The binder covers a patch of helices and loops, mixing aromatic and charged side chains, on a CGNR zinc finger domain-containing protein from Tsukamurella. It is a 126-residue nanobody, and residues are numbered sequentially along each chain, not by an antibody scheme. All structures and outcomes here come from computation, with no experimental measurement.

Target: MFSYDTKSALASAAELVNTAPDATTGRLERLPDEAALRDFVARWGWTGPIPIRPDELDRVYAVRALLRELWDSAADEARAVSLINRMLREAHVLPQLARHDDWPYHLHGWSDETPIAERFLAEPAMGLVDMVRADALDRLRVCSAPDCAGVLVDFTRNSSRRYCDDGCNNRLNVAAYRARRA

Starting design: QVQLQESGGGLVQAGGSLRLSCAASERTLEDYPMGWFRQGPGKEREFAAAIVDDGDNAYYADSVKGRFTISRDNDKNTVYLQMNSLKPDDTAVYYCAAVRYVFPGGLRRADQYKYWGQGTQVTVSS

This is the structural model for those sequences.
Amino acid sequence: MFSYDTKSALASAAELVNTAPDATTGRLERLPDEAALRDFVARWGWTGPIPIRPDELDRVYAVRALLRELWDSAADEARAVSLINRMLREAHVLPQLARHDDWPYHLHGWSDETPIAERFLAEPAMGLVDMVRADALDRLRVCSAPDCAGVLVDFTRNSSRRYCDDGCNNRLNVAAYRARRA
Amino acid sequence: QVQLQESGGGLVQAGGSLRLSCAASERTLEDYPMGWFRQGPGKEREFAAAIVDDGDNAYYADSVKGRFTISRDNDKNTVYLQMNSLKPDDTAVYYCAAVRYVFPGGLRRADQYKYWGQGTQVTVSS
Repeated sequence: MFSYDTKSALASAAELVNTAPDATTGRLERLPDEAALRDFVARWGWTGPIPIRPDELDRVYAVRALLRELWDSAADEARAVSLINRMLREAHVLPQLARHDDWPYHLHGWSDETPIAERFLAEPAMGLVDMVRADALDRLRVCSAPDCAGVLVDFTRNSSRRYCDDGCNNRLNVAAYRARRA
Repeated sequence: QVQLQESGGGLVQAGGSLRLSCAASERTLEDYPMGWFRQGPGKEREFAAAIVDDGDNAYYADSVKGRFTISRDNDKNTVYLQMNSLKPDDTAVYYCAAVRYVFPGGLRRADQYKYWGQGTQVTVSS
């Protein structure tokens, strides 16, 4: 059983990976500029102020690529652990218990001065430690839709989620329905 | 796909109580945070309550805190909103909504929710 902090951290990391043009059938860069990054951070933002440095977008792209490599390596535990340990080192953080707004105390691996790219390393890395310790890396998946490379994390009780987006699932169900009637 | 159906709305006198239900018909709700939103006459849709699991992770708008209780029964794929000490200002169409895992601040934002019910009318007479 994973905390909501772990679930939301990994869900937001998957959504970051899925902004890349190679993640979806549309091949669209969904973070083309700083304005798009600010919108994404606002939607998936962490608590408190979040500094955005000059060239922060390029740093976010590098983190996104590292997260993609982690998802692609999830079946290779030694490789995945090596990548997770790299994320922990590069985030330069000391885990803290913290409380923001009216949310319960949670692990917080950064200061108010930590830029967004480092936060996208730190929060998923701490959640991934929980996943490794629970022998749950198999819940990090690439979408089962044949024309999609989107990623997901599966927190269903029965380990049954296989699609990154309900649209991918719905499109395949409609195709299967029509094939049975053809 | 998640299909949501609200029930339990109606007319009630001020100070009274109602219990709203929201049932999902196609898949378990266990990995979906659920929210209740409401839209009063001439007003924008606003957050009322949200729940992320069976435990203590329930969140409320200040205007309903202490009077409304959100709960869920995953075996029945149903989320409930118990509304007590109702006021005329609680008159609204109440909507159930679902989304897969959002950050905590997003639970209060209607634009984060992907699936919506059709709504049920609650009218509180003075």

The starting design is the first lead. Its CDR3 lies against the target's Tyr4, Lys7, Trp44 and Trp103, while its CDR1 reaches the target's Thr156 and Arg157.

## Variant 1: Y32V

With Y32V in CDR1, the design is less likely to bind, by the model. The binder's Tyr32 only grazes the target's Asp166, yet valine leaves no reliable pose. The ring may support the binder's own loops, and it stays.

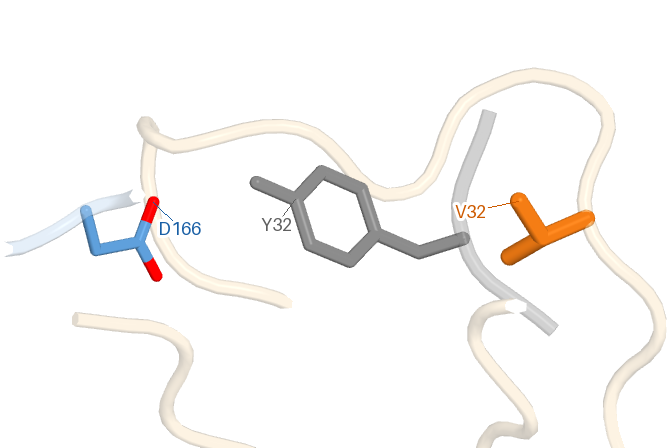
Y32V beside the target's Asp166, with the old side chain gray, the new one orange and target residues blue. The close-ups each come from a single predicted structure, whose polar contacts are dashed; the text follows the consensus of the predictions, so the two can differ.

## Variant 2: P104I

P104I in CDR3 is predicted to be advantageous. Proline rests on the target's Trp103, whereas isoleucine packs against its Tyr4. The binder's Tyr101 also gains the target's Ser8 and Ala11, and its Phe103 gains Ser12. The branched hydrocarbon probably seats the loop better along this helix. This variant becomes the current lead.

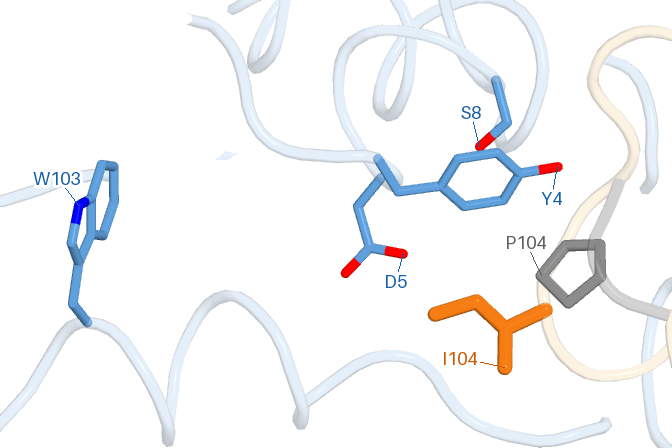
P104I with the target's Tyr4, Asp5, Ser8 and Trp103.

## Variant 3: Y101F

The modelled interface deteriorates sharply with Y101F in CDR3. Tyrosine packs against the target's Tyr4, Lys7, Ser8, Ala11 and Phe155, but with phenylalanine no dependable pose emerges. Only a hydroxyl is removed, and the contacts do not explain so large an effect. The change is dropped.

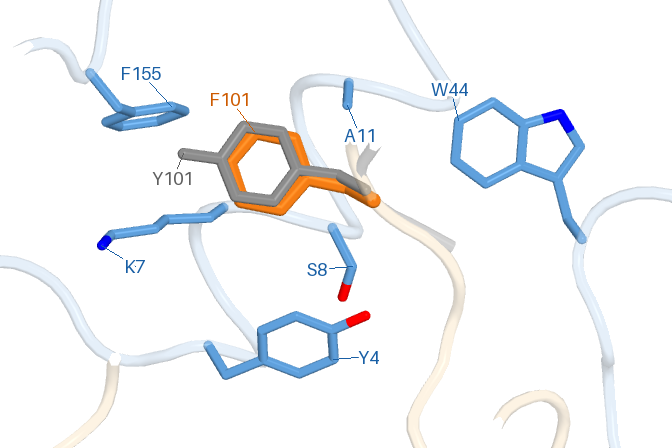
Y101F with the target's Tyr4, Lys7, Ser8, Ala11, Trp44 and Phe155.

## Variant 4: F103W and L107T

Together, the CDR3 changes F103W and L107T are predicted to be severely damaging. The binder's Phe103 lies against the target's Ser8, Ser12, Trp44 and Trp46, with a backbone hydrogen bond to Trp44, while its Leu107 just brushes the target's Tyr4. The variant cannot be placed confidently. Tryptophan may be too bulky, or threonine may unsettle the loop; their effects cannot be separated, and neither is kept.

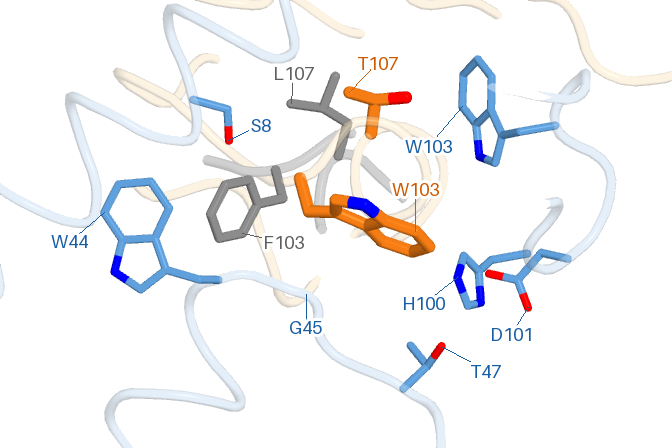
F103W and L107T with the target's Ser8, Trp44, Gly45, Thr47, His100, Asp101 and Trp103.

## Variant 5: P33A

P33A in CDR1 is predicted to be tolerated, with no clear gain. Alanine packs on the target's Tyr4 as proline does, so a methyl group seems sufficient. Elsewhere, gains at the target's Thr156 and Ser8 accompany a lost backbone hydrogen bond to its Gly45. The current lead stands.

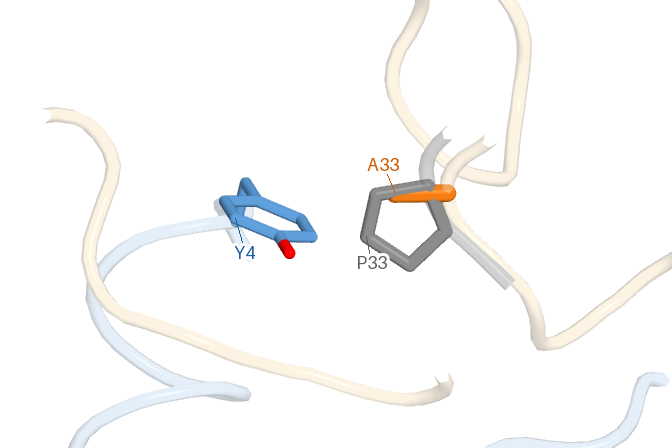
P33A against the target's Tyr4.

## Variant 6: F103P

The modelled interface improves with F103P in CDR3. Proline keeps the packing on the target's Trp44 and Trp46 but gives up Ser8, Ser12 and the backbone hydrogen bond to Trp44; the binder's Gly106 also loses its bond to the target's Gly45. Meanwhile the binder's Asp31 reaches the target's Thr156, and its Lys114 pairs with the target's Asp165. Proline may stiffen the loop in a useful shape while still offering the tryptophans a nonpolar face. The change is carried forward.

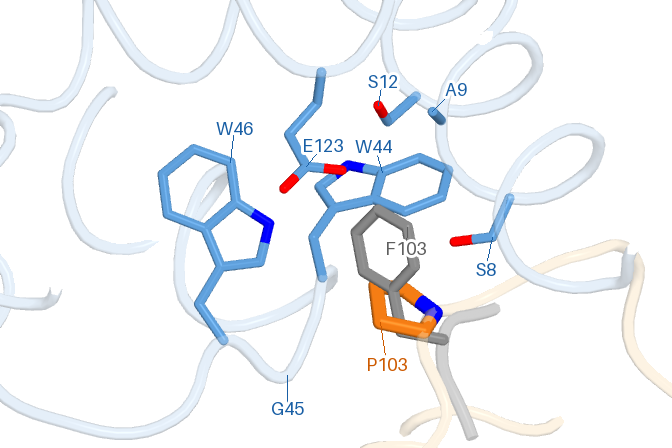
F103P with the target's Ser8, Ala9, Ser12, Trp44, Gly45, Trp46 and Glu123.

## Variant 7: E30D

By the model, E30D in CDR1 makes the design more likely to bind. In the current lead, glutamate only packs on the target's Thr156. Aspartate keeps that contact and engages the target's Arg157 through packing, a salt bridge and a hydrogen bond to its backbone. The shorter side chain apparently places the same charge better. The binder's Asn74 and Tyr101 add backbone hydrogen bonds with the target's Arg157 and Ser8, respectively. This is now the current lead.

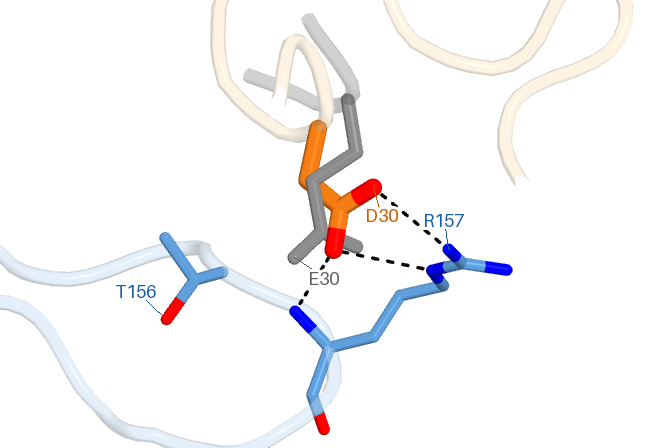
E30D with the target's Thr156 and Arg157.

## Variant 8: Y101F

On this background, Y101F leaves the modelled interface about as good as before. Phenylalanine holds the target's Tyr4, Lys7, Ser8 and Phe155, though it loses Ala11 and the backbone hydrogen bond to Ser8. The hydroxyl thus seems dispensable here, perhaps because the intervening changes steady the pose. Tyrosine is retained.

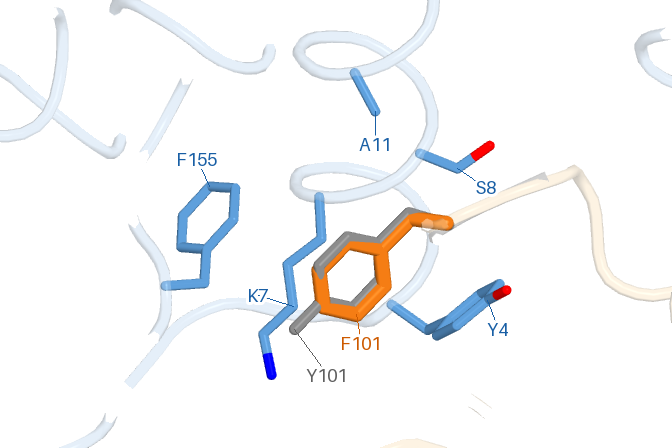
Y101F with the target's Tyr4, Lys7, Ser8, Ala11 and Phe155.

## Variant 9: Y101N

Y101N makes the design far less likely to bind, by the model. Asparagine touches the target's Ala11 and hydrogen-bonds to its Glu15, but abandons Tyr4, Lys7, Ser8 and Phe155. Contacts with the target's Trp103 and Asp165 also go, while the binder's Asp54 gains a salt bridge to the target's Lys7. New polar bonds apparently cannot replace a broad aromatic ring, and the change is discarded.

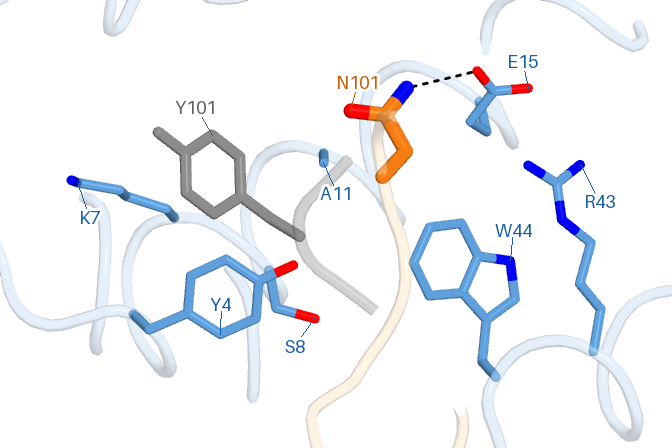
Y101N with the target's Tyr4, Lys7, Ser8, Ala11, Glu15, Arg43 and Trp44.

## Variant 10: N57D

The prediction for N57D in CDR2 is essentially neutral. Asparagine rests on the target's Trp103, while aspartate finds no lasting partner, suggesting that this contact contributes little. The current lead is unchanged.

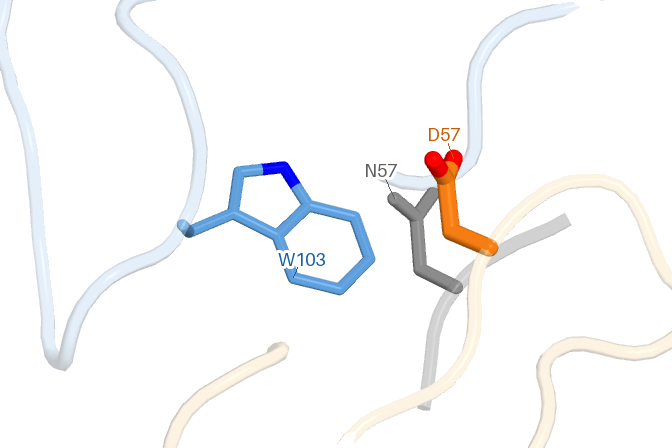
N57D near the target's Trp103.

## Variant 11: M34V

M34V in CDR1 is predicted to be damaging. Neither residue steadily touches the target, so the effect is probably indirect, through the packing beneath the loop. The binder's Asp31 gains the target's Phe155, but its Tyr101 loses the target's Ala11 and its Lys114 parts from the target's Asp165. Methionine stays.

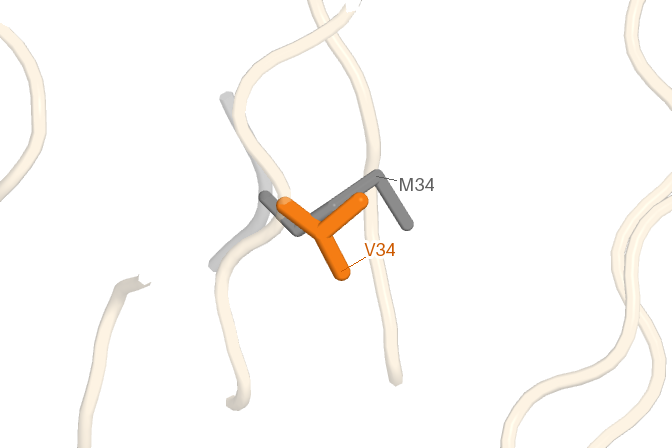
M34V, with no target residue near enough to be drawn.

## Variant 12: Y59R

With Y59R in CDR2, the design is about as likely to bind, by the model. Tyrosine's packing on the target's Trp103 gives way to a salt bridge with its Asp101, and the binder's Arg27 picks up the target's Asn169. The exchange looks roughly even and is not adopted.

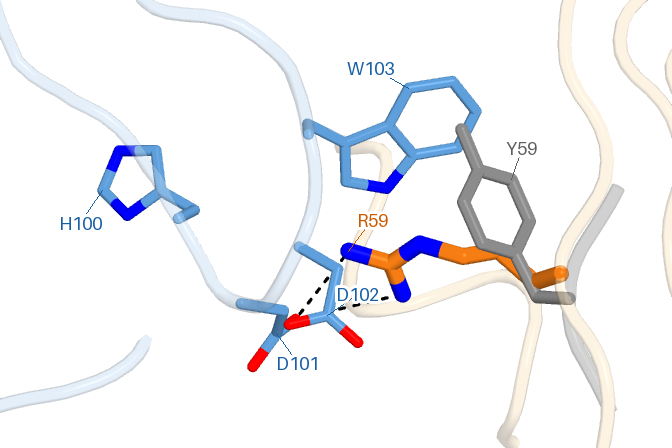
Y59R with the target's His100, Asp101, Asp102 and Trp103.

## Variant 13: P33A and K114D

Combining P33A in CDR1 with K114D in CDR3 improves the modelled interface. The binder's Ala33 preserves the packing on the target's Tyr4. The charge reversal at binder position 114 swaps a salt bridge to the target's Asp165 for one to its Arg43, which the binder's Val102 now also packs against. The binder's Asn57 leaves the target's Trp103. P33A alone is neutral on an earlier lead, which hints at K114D, but that change is never tested alone. Both enter the current lead.

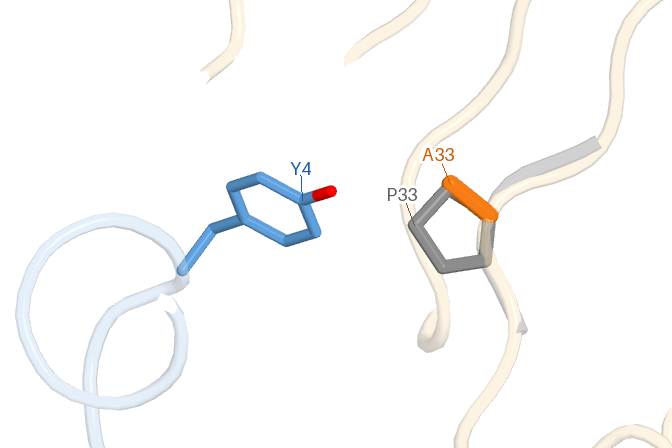
P33A against the target's Tyr4.

## Variant 14: Y101F

Applied to the new lead, Y101F is predicted to be tolerated without benefit. Phenylalanine reproduces tyrosine's packing on the target's Tyr4, Lys7, Ala11 and Phe155, and its backbone hydrogen bond to Ser8. The ring appears to do the work here, and the current lead keeps tyrosine.

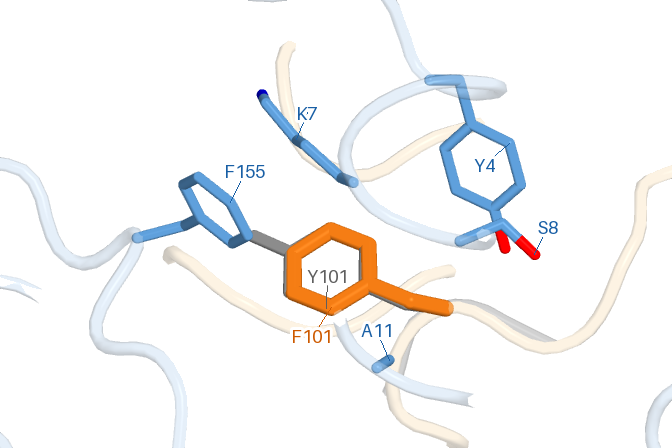
Y101F with the target's Tyr4, Lys7, Ser8, Ala11 and Phe155.

## Variant 15: D54Y

D54Y in CDR2 causes the modelled interface to deteriorate. Aspartate sits at the edge of contact with the target's Lys7; tyrosine instead packs on its Met1, and the binder's Asp53 gains packing on Lys7. Losing a negative charge near the lysine may cost more than this packing returns. Aspartate remains.

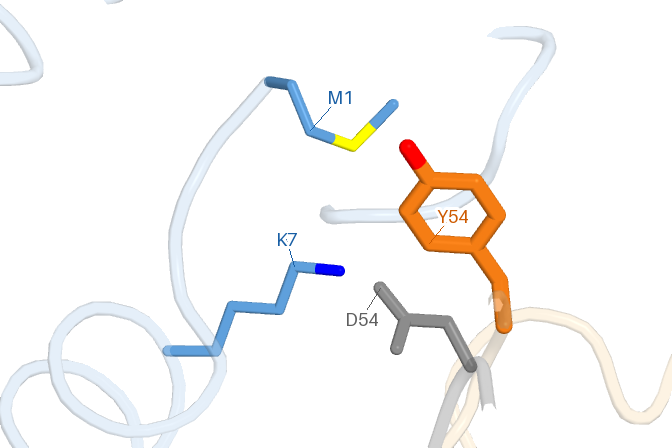
D54Y with the target's Met1 and Lys7.

## Variant 16: R27K

R27K in CDR1 makes little difference to predicted binding. Both residues form a salt bridge with the target's Asp166, so either positive group seems to serve. The binder's Asn57 returns to the target's Trp103, but the current lead holds.

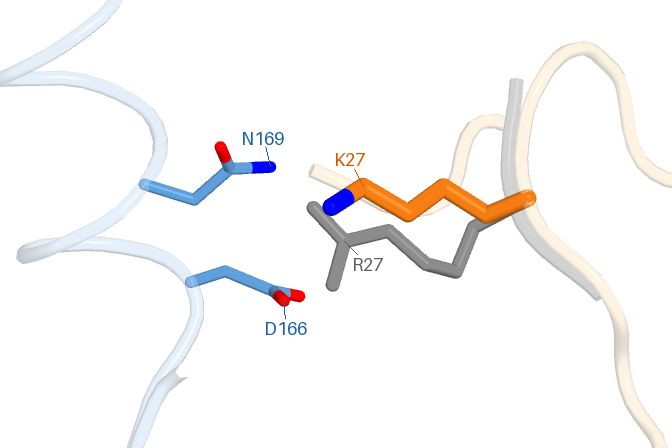
R27K with the target's Asp166 and Asn169.

## Variant 17: D111E

The modelled interface neither improves nor deteriorates appreciably with D111E in CDR3. Both acids only skim the target's Arg43. The binder's Gln112 gains a hydrogen bond to that arginine's backbone and its Asn57 touches the target's Trp103, with no evident benefit. The change is not kept.

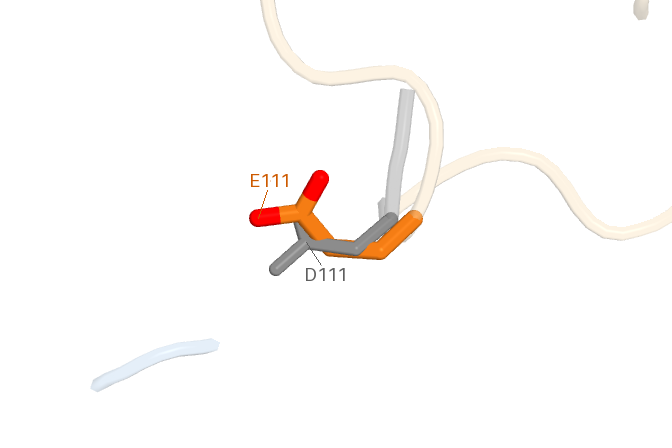
D111E, with no target residue within drawing range.

## The resulting design

The best design overall is variant 13, carrying E30D, P33A, F103P, P104I and K114D. By the model, it is far more likely to bind than the starting design, and its interface is confidently predicted.

Final design: QVQLQESGGGLVQAGGSLRLSCAASERTLDDYAMGWFRQGPGKEREFAAAIVDDGDNAYYADSVKGRFTISRDNDKNTVYLQMNSLKPDDTAVYYCAAVRYVPIGGLRRADQYDYWGQGTQVTVSS

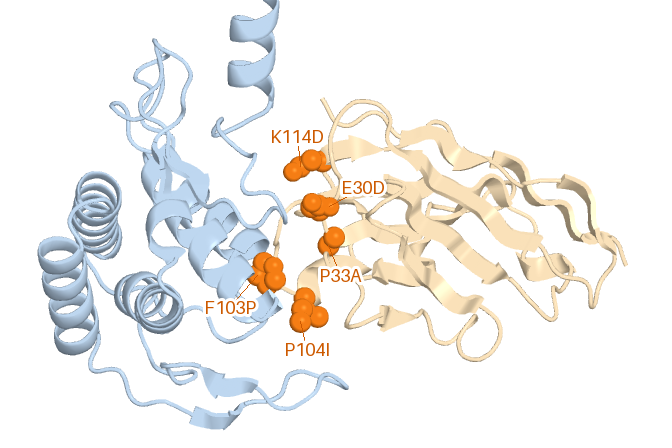
The final complex, with the target pale blue, the binder pale orange and side chains that differ from the start as orange spheres.

## What this target wants

The predictions favor a CDR3 that covers the target's aromatic residues. Binder position 101 needs a ring against the target's Tyr4, Lys7, Ala11 and Phe155, with tyrosine safer than phenylalanine across backgrounds. Proline is favored at binder position 103, on the target's Trp44, and isoleucine at 104, touching its Tyr4 and Trp103. A small nonpolar residue suffices at binder position 33.

Around this core, the predictions favor complementary charges: a short acid at binder position 30 for the target's Arg157, and arginine or lysine at 27 for its Asp166. Aspartate at 114, facing the target's Arg43, is supported only together with Ala33. Binder positions 57, 59 and 111 tolerate the substitutions tried.

The changes to avoid in the binder, by the model, are asparagine at 101, tyrosine at 54, and F103W combined with L107T. Valine is also disfavored in place of Tyr32 or Met34, which appear to matter despite making little or no contact with the target.